Mutations in an antibody Fv modeled against a 4Fe-4S dicluster domain-containing protein

The target is a bacterial 4Fe-4S dicluster domain-containing protein.

Target sequence: MEANKSRSLMPEIYVSRNRCKRCGVCIELCPSHVYVASEEGYPEPRNIEKCTQCQLCELWCPDYAIEIEVHEDER

Starting Fv, numbered sequentially along each chain: VH: QVQLVQSGAEVKKPGSSVKVSCKASGGTSSRYYMSWVRQAPGQGLEWMGGIIILYGVPNYAQKFQGRVTITADESTSTAYMELSSLRSEDTAVYYCARIDLEKYYKAFDVWGKGTTVTVSS VL: QSVLTQPPSVSAAPGQKVTISCSGSSSNIYFNHVSWYQQLPGTAPKLLIYDSNKRPSGIPDRFSGSKSGTSATLGITGLQTGDEADYYCGTFDFAGHPSYVFGGGTKLTVL

Backbone model:
């Protein structure tokens, strides 16, 4: 098991099902394929270890349903 | 409330680079998506790319990929845009504009006044 | 910037109303909210409409927005000479490369 750098692999991703209208944009958009659709069509971050913290899914979500919480890091 | 203060006008030669800064002051949010939008004389608005200040990860318009570098200094709430290999068609006003991710609307609600970059031989 | 199509110009007399269209596609307007920006001559753009139909504080209710399918519309009633400006629609696009796109702009003349 590789020890990933905490800054790139420590996001917490919250998906609000009451806001999400299941358009699938975040699933299609994510270049690292973090999300898989649930049976009901909601994004589930099943591959969160692949997340590069680019925030595209949060920014592009039309329903404001995705929130990414990133640990503070050094630059 | 929030103001975006940009660096001053630049006159550049073809083949050189320019780096423009945009500092956010005021406000209480730390989660800004800061974008660069340019406008050539008599032309429309053209999005170049942006960066979330806090996270430091940029994204770019495909047209500018490879020529533009967007960076941020989160300690001073400042974003930078550097455009390399300048050509005369890069003569434009370069605006910064932000989206406040904490306000739950995805719109450029604050704009800088623009930085005029002139590329001439 | 032909991703979002706007008429190049519109005109109407003071006190009248005008609409400005913005045509997009399934990769942008269909799924995403549309913003409208006003640019007075020699100034930076200013946010006029967000979330397709909402006004920021300080924008009068004679400015309105709507969206249907792949199209958005800005409506302006009670036109004033101070409304002469360029108007841009803008939205997020995800075709191929994630981007933000503006329409080509519409010049409003108040005759």
């Amino acid at each position: 098991m590789e020890a990933n750098k905490s800054r790139s692999l420590m996001p917490e991703i919250y998906v609000s099902r009451n806001r999400c209208k299941r358009c699938g944009v975040c699933i299609e958009l994510c270049p690292s394929h973090v999300y898989v659709a649930s049976e009901e069509g909601y994004p589930e971050p099943r591959n969160i270890e692949k997340c590069t913290q680019c925030q595209l899914c949060e920014l592009w979500c039309p329903d404001y349903a995705i929130e990414i919480e990133v640990h503070e890091d050094e630059r | 409330q929030v103001q975006l203060v940009q660096s001053g006008a630049e006159v550049k030669k073809p083949g050189s680079s320019v780096k423009v800064s945009c500092k956010a002051s005021g406000g209480t949010s730390s989660r800004y998506y800061m974008s660069w939008v340019r406008q050539a004389p008599g032309q429309g608005l053209e999005w170049m790319g942006g960066i979330i200040i806090l996270y430091g990860v940029p994204n770019y318009a495909q047209k500018f990929q490879g020529r533009v570098t967007i960076t941020a200094d989160e300690s001073t709430s400042t974003a930078y845009m550097e455009l390399s290999s300048l050509r005369s068609e890069d003569t434009a006003v370069y605006y910064c504009a932000r989206i406040d991710l904490e306000k739950y609307y995805k719109a450029f609600d604050v704009w800088g006044k623009g930085t005029t970059v002139t590329v001439s031989s | 910037q032909s991703v979002l199509t706007q008429p190049p110009s519109v005109s109407a007399a003071p006190g009248q109303k005008v609409t400005i269209s913005c045509s997009g596609s399934s990769s942008n307007i269909y799924f995403n909210h549309v913003s409208w920006y006003q640019q007075l001559p020699g100034t930076a753009p200013k946010l006029l409409i967000y979330d397709s139909n909402k006004r920021p504080s300080g924008i009068p209710d004679r400015f309105s927005g709507s969206k249907s399918g792949t199209s958005a519309t800005l409506g302006i009633t009670g036109l004033q000479t101070g409304d002469e400006a360029d108007y841009y629609c803008g939205t997020f696009d995800f075709a191929g490369h994630p981007s933000y796109v503006f329409g080509g702009g519409t010049k409003l003349t108040v005759l």

All structures here are computed, and every effect on binding is a prediction drawn from them, not a measurement.

The first candidate combines heavy-chain Y55F + light-chain F94L. In the starting design, the initial incumbent, Y55 rests against target Q55 and V70, and F94 against target V25 and E28. The pair probably leaves predicted binding about as tight as before. F55 shifts to target Q53, and L94 meets target V25, W60 and P62, while heavy-chain Y104 loses a backbone hydrogen bond to target Y64. Gains and losses may cancel, and neither mutation is kept.

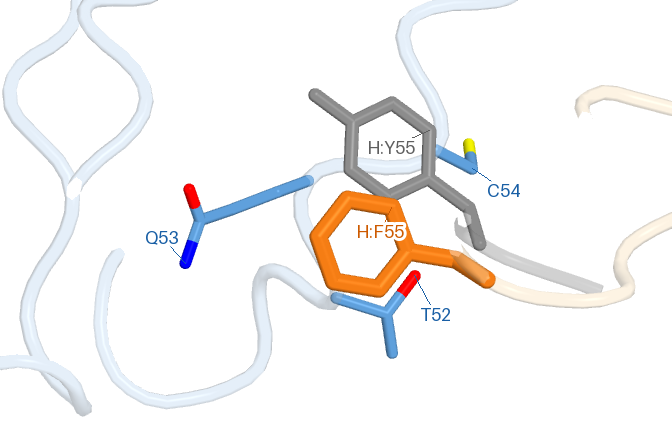
Heavy-chain Y55F near target T52, Q53 and C54, with the old side chain (gray) overlaid on the new (orange) and target residues in blue. Dashes in these pictures mark polar contacts in a single prediction; the discussion ignores those that don't recur across predictions.

Next comes heavy-chain I53Y + light-chain D51Y. I53 has no consistent target contact, whereas D51 lies against target Y64 and hydrogen-bonds to it. Put simply, the modeled binder sticks much as before. Y53 also finds no steady partner, and Y51 keeps the packing without the hydrogen bond. Contact between the rings may compensate. The incumbent stands.

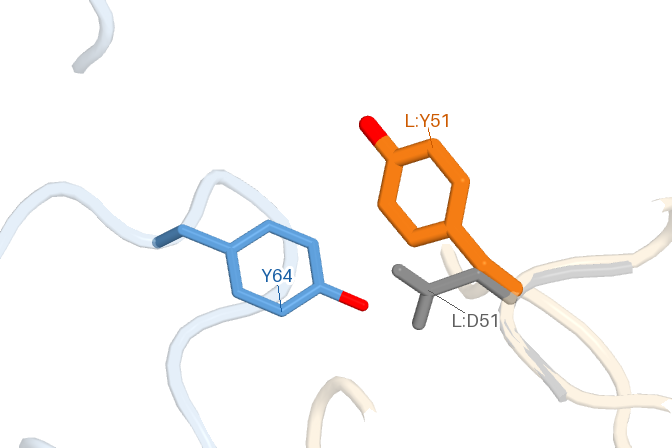
Light-chain D51Y beside target Y64, with the old binder overlaid on the new pose.

Heavy-chain Y33R + Y55H replaces the tyrosines lying against target L59 and against target Q55 and V70, respectively. When these mutations enter the incumbent, predicted binding declines. The candidate cannot be placed reliably, so its contacts offer no explanation. A charged arginine would plausibly suit the nonpolar L59 poorly, but the effects are not separated, and both mutations are dropped.

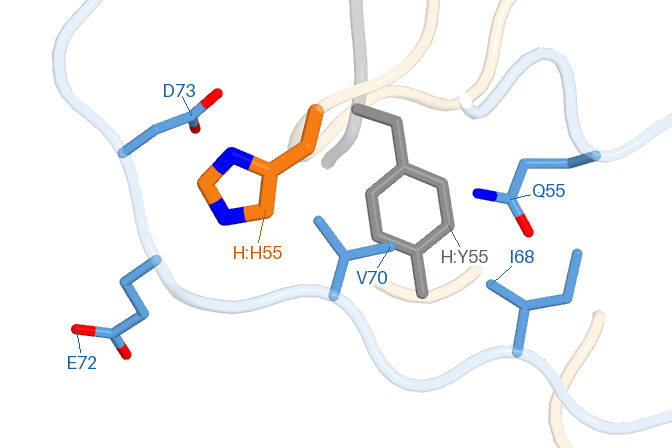
Heavy-chain Y55H overlaid on the earlier pose, near target Q55, I68, V70, E72 and D73.

In heavy-chain Y104W + light-chain D93N, both original residues make backbone hydrogen bonds: Y104 to target Y64, which it also packs against, and D93 to target W60. The likely result is no real change in computed binding. W104 has no stable contact and N93 only grazes W60, but heavy-chain W47 and N59 now reach that tryptophan, perhaps offsetting the losses. The pair is not retained.

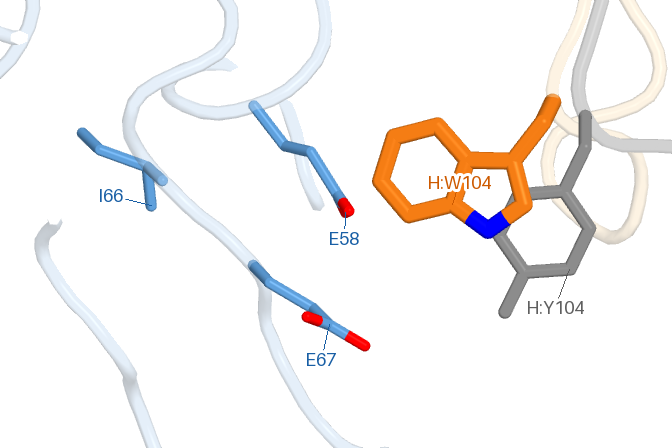
Heavy-chain Y104W with target E58, I66 and E67, the old binder overlaid on the new pose.

Heavy-chain I52M + Y55S alters two CDR-H2 residues that touch target Q55, with Y55 also touching target V70. In short, the binder is predicted to stick more tightly. M52 reaches target L59 as well as Q55, and S55 hydrogen-bonds to the backbone of target Q53 while still touching V70. Nearby, heavy-chain L54 meets V70 and heavy-chain R31 bonds to the backbone of target I68, although heavy-chain E74 approaches the like-charged target E72. A flexible methionine and a small serine may together let the loop settle better. This candidate becomes the incumbent.

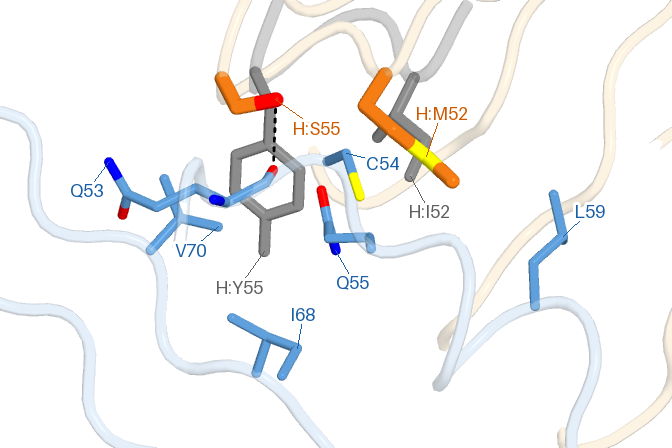
Heavy-chain I52M + Y55S with target Q53, C54, Q55, L59, I68 and V70.

Heavy-chain V57T changes a CDR-H2 residue lying against target C54. When it is introduced, modeled binding improves. T57 keeps that contact, while heavy-chain M52 loses target L59 and heavy-chain K106 loses a hydrogen bond to the backbone of target W60. The contacts do not explain the gain, though a hydroxyl on a valine-sized side chain may suit polar surroundings. V57T is carried forward.

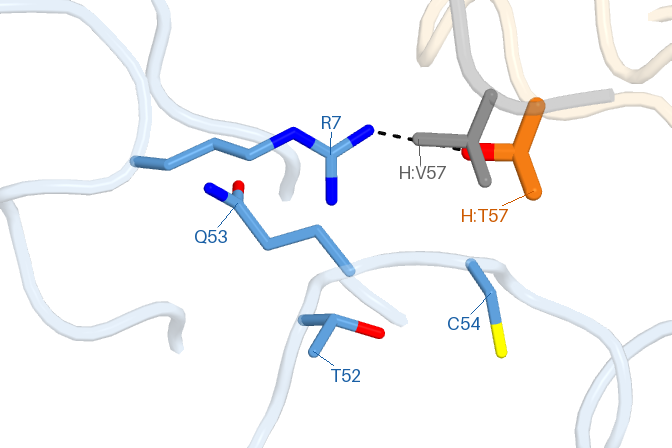
Heavy-chain V57T near target R7, T52, Q53 and C54.

Heavy-chain M52I + S55Y restores two starting residues. In the incumbent, M52 contacts target Q55, and S55 now only brushes target Q53, C54 and Q55. The reversal probably leaves the binder with weaker predicted affinity. I52 still meets Q55 and Y55 meets target V70, but heavy-chain I99 loses target L59. This supports the methionine and serine as a pair without showing which matters more, and both stay.

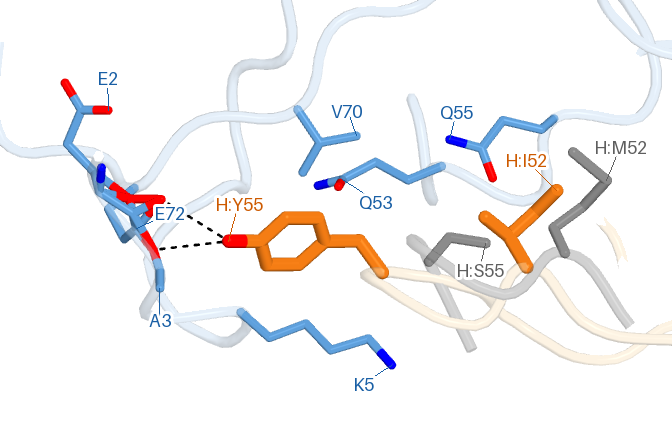
Heavy-chain M52I + S55Y with target E2, A3, K5, Q53, Q55, V70 and E72.

The next candidate is heavy-chain K106M + light-chain S99V. K106, in CDR-H3, packs against target L59 and Y64 and hydrogen-bonds to the backbone of target L59 and C61; S99 lightly touches target W60. Simply put, the computed grip loosens. M106 contacts W60 and makes a backbone hydrogen bond to Y64, V99 has no steady contact, and light-chain D93 loses its bond to W60. Methionine cannot replace the lysine amine as a donor to backbone carbonyls, which may be the cost, though S99V could contribute. Neither is adopted.

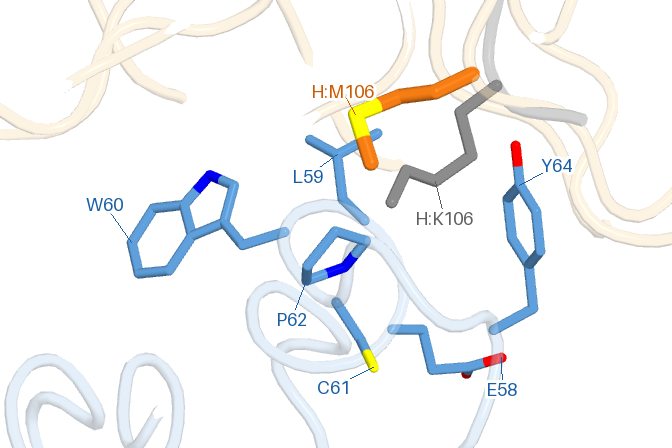
Heavy-chain K106M with target E58, L59, W60, C61, P62 and Y64.

Light-chain F94L is now tried alone, at a CDR-L3 position that touches target V25. With it in the incumbent, predicted binding holds about steady. L94 contacts both V25 and target W60, and heavy-chain Y104 gains a hydrogen bond to target R19. This nonpolar patch appears to accept either hydrophobic side chain, and F94 remains.

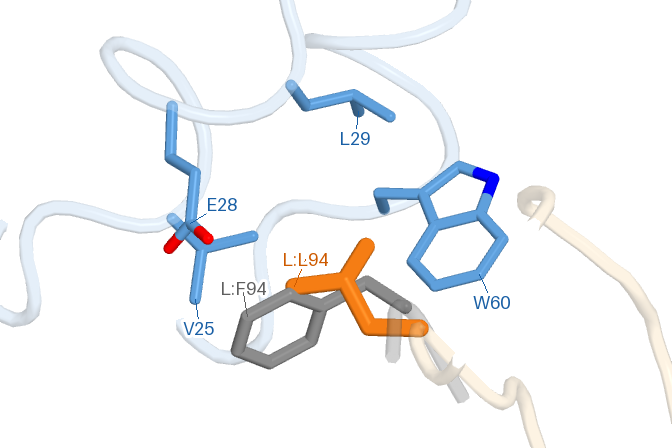
Light-chain F94L with target V25, E28, L29 and W60.

Light-chain F31R replaces a CDR-L1 residue that only skims target P62 in the incumbent. It probably leaves modeled binding roughly as tight. R31 makes only glancing contact with target C23, V25 and P62, suggesting that the position is exposed enough to tolerate a charge. It is not kept.

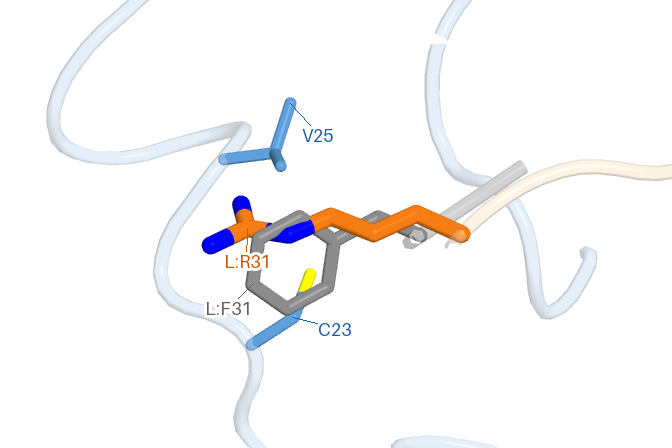
Light-chain F31R near target C23 and V25.

Light-chain N32Y changes the neighboring residue, which is in faint contact with target W60 and P62. Put simply, the binder is predicted to stick far more tightly. Y32 packs against both residues and hydrogen-bonds to the W60 backbone. Heavy-chain Y33 also gains W60, heavy-chain L101 gains target Q55, and light-chain F31 closes on P62. Tyrosine likely fills space that asparagine left open, offering a broad ring to tryptophan and proline and a hydroxyl to the backbone. This is the new incumbent.

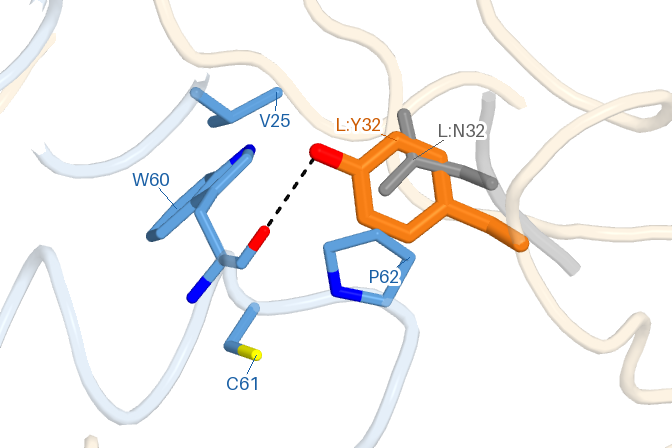
Light-chain N32Y with target V25, W60, C61 and P62.

In heavy-chain Y104R + light-chain S99G, the outgoing Y104 just brushes target Y64, while S99 now makes a backbone hydrogen bond to target W60. When both are introduced, computed binding declines sharply. R104 sits close to target R19, G99 hardly touches W60, and the neighboring contacts gained with N32Y disappear. Repulsion between the arginines and a looser CDR-L3 are both plausible causes. The incumbent is unchanged.

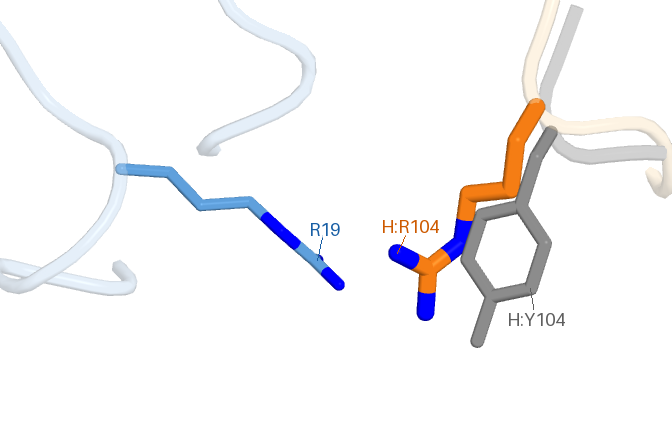
Heavy-chain Y104R beside target R19.

Heavy-chain Y33W + L101I alters Y33, which lies against target L59 and W60, and L101, which lies against target Q55. Predicted affinity probably stays about the same. W33 keeps both partners, whereas I101 only grazes target Q55, E58 and L59, and heavy-chain I99 loses L59. Either aromatic ring seems able to cover this patch, although opposing effects could be hidden. Neither mutation is retained.

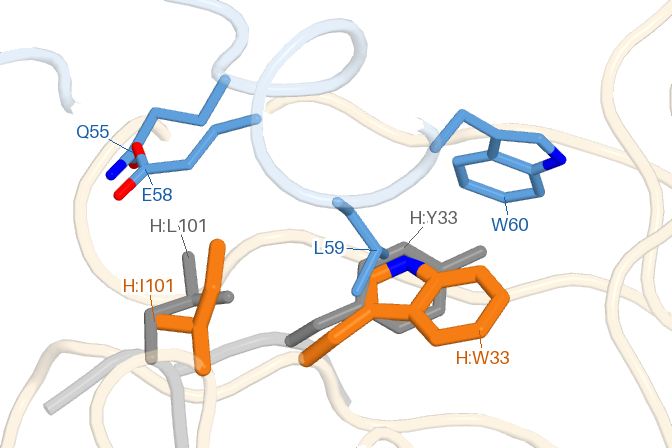
Heavy-chain Y33W + L101I with target Q55, E58, L59 and W60.

Light-chain F31L + S52N pairs a position that now packs against target P62 with one lacking any steady target contact. In brief, the modeled binder holds on more tightly. L31 keeps P62 and N52 remains without a partner; heavy-chain L101 gains target E58, while heavy-chain K106 loses its bond to the backbone of target C61. Leucine may fit better beside light-chain Y32, but the contacts give no clear explanation and neither mutation is isolated. Both join the incumbent.

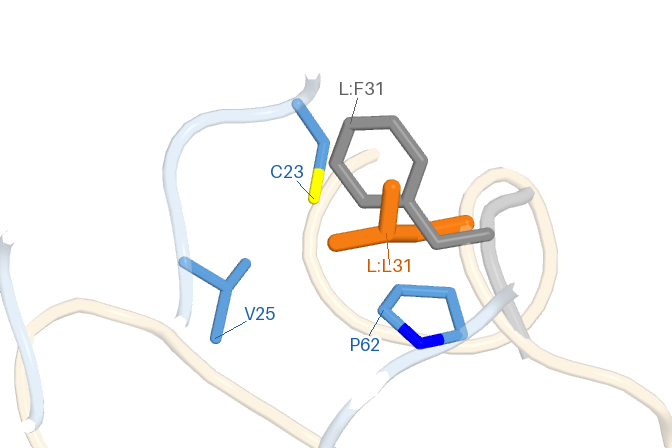
Light-chain F31L with target C23, V25 and P62.

Light-chain L31K + Y32R replaces two residues that rest on target P62, with Y32 also packing against target W60 and bonding to its backbone. When they enter the incumbent, predicted binding falls steeply. K31 scarcely reaches P62, R32 keeps only P62, and heavy-chain Y33 loses W60. Because arginine was tolerated at position 31 in an earlier background, losing the tyrosine is the likelier cause, though adjacent positive charges may add to it. The pair is discarded.

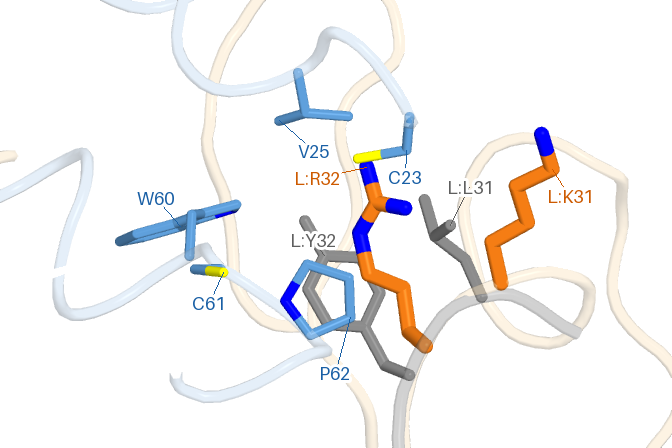
Light-chain L31K + Y32R with target C23, V25, W60, C61 and P62.

The best design overall carries heavy-chain I52M + Y55S + V57T and light-chain F31L + N32Y + S52N. It is predicted to bind far better than the starting Fv, with a confidently modeled interface.

Final sequence: VH: QVQLVQSGAEVKKPGSSVKVSCKASGGTSSRYYMSWVRQAPGQGLEWMGGIMILSGTPNYAQKFQGRVTITADESTSTAYMELSSLRSEDTAVYYCARIDLEKYYKAFDVWGKGTTVTVSS VL: QSVLTQPPSVSAAPGQKVTISCSGSSSNIYLYHVSWYQQLPGTAPKLLIYDNNKRPSGIPDRFSGSKSGTSATLGITGLQTGDEADYYCGTFDFAGHPSYVFGGGTKLTVL

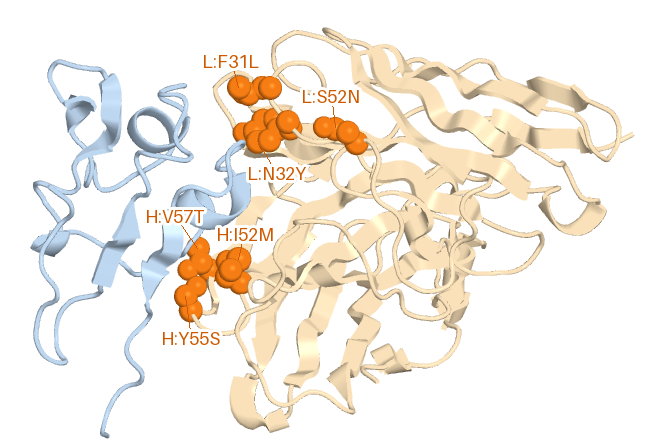
The final complex, with the target pale blue, the binder pale orange and side chains that differ from the start as orange spheres.

The predictions favor a binder that encloses target L59, W60 and P62 with aromatic and nonpolar side chains while hydrogen-bonding to the nearby backbone. The clearest preference is tyrosine at light-chain 32, supported by an aromatic at heavy-chain 33 and by light-chain F92 and P98. Leucine suits light-chain 31, at least alongside N52, and phenylalanine or leucine serves at light-chain 94 against target V25. Around target Q53 to Q55, the models prefer heavy-chain M52 with the small S55, and threonine at heavy-chain 57. They also favor retaining heavy-chain K106 against target L59 and Y64 and light-chain S99 beside W60, while heavy-chain R31 keeps its salt bridge to target E58.

The changes to avoid, each seen only in a paired mutation, are arginine at heavy-chain 33 or light-chain 32, arginine at heavy-chain 104 near target R19, and replacement of heavy-chain K106 or light-chain S99.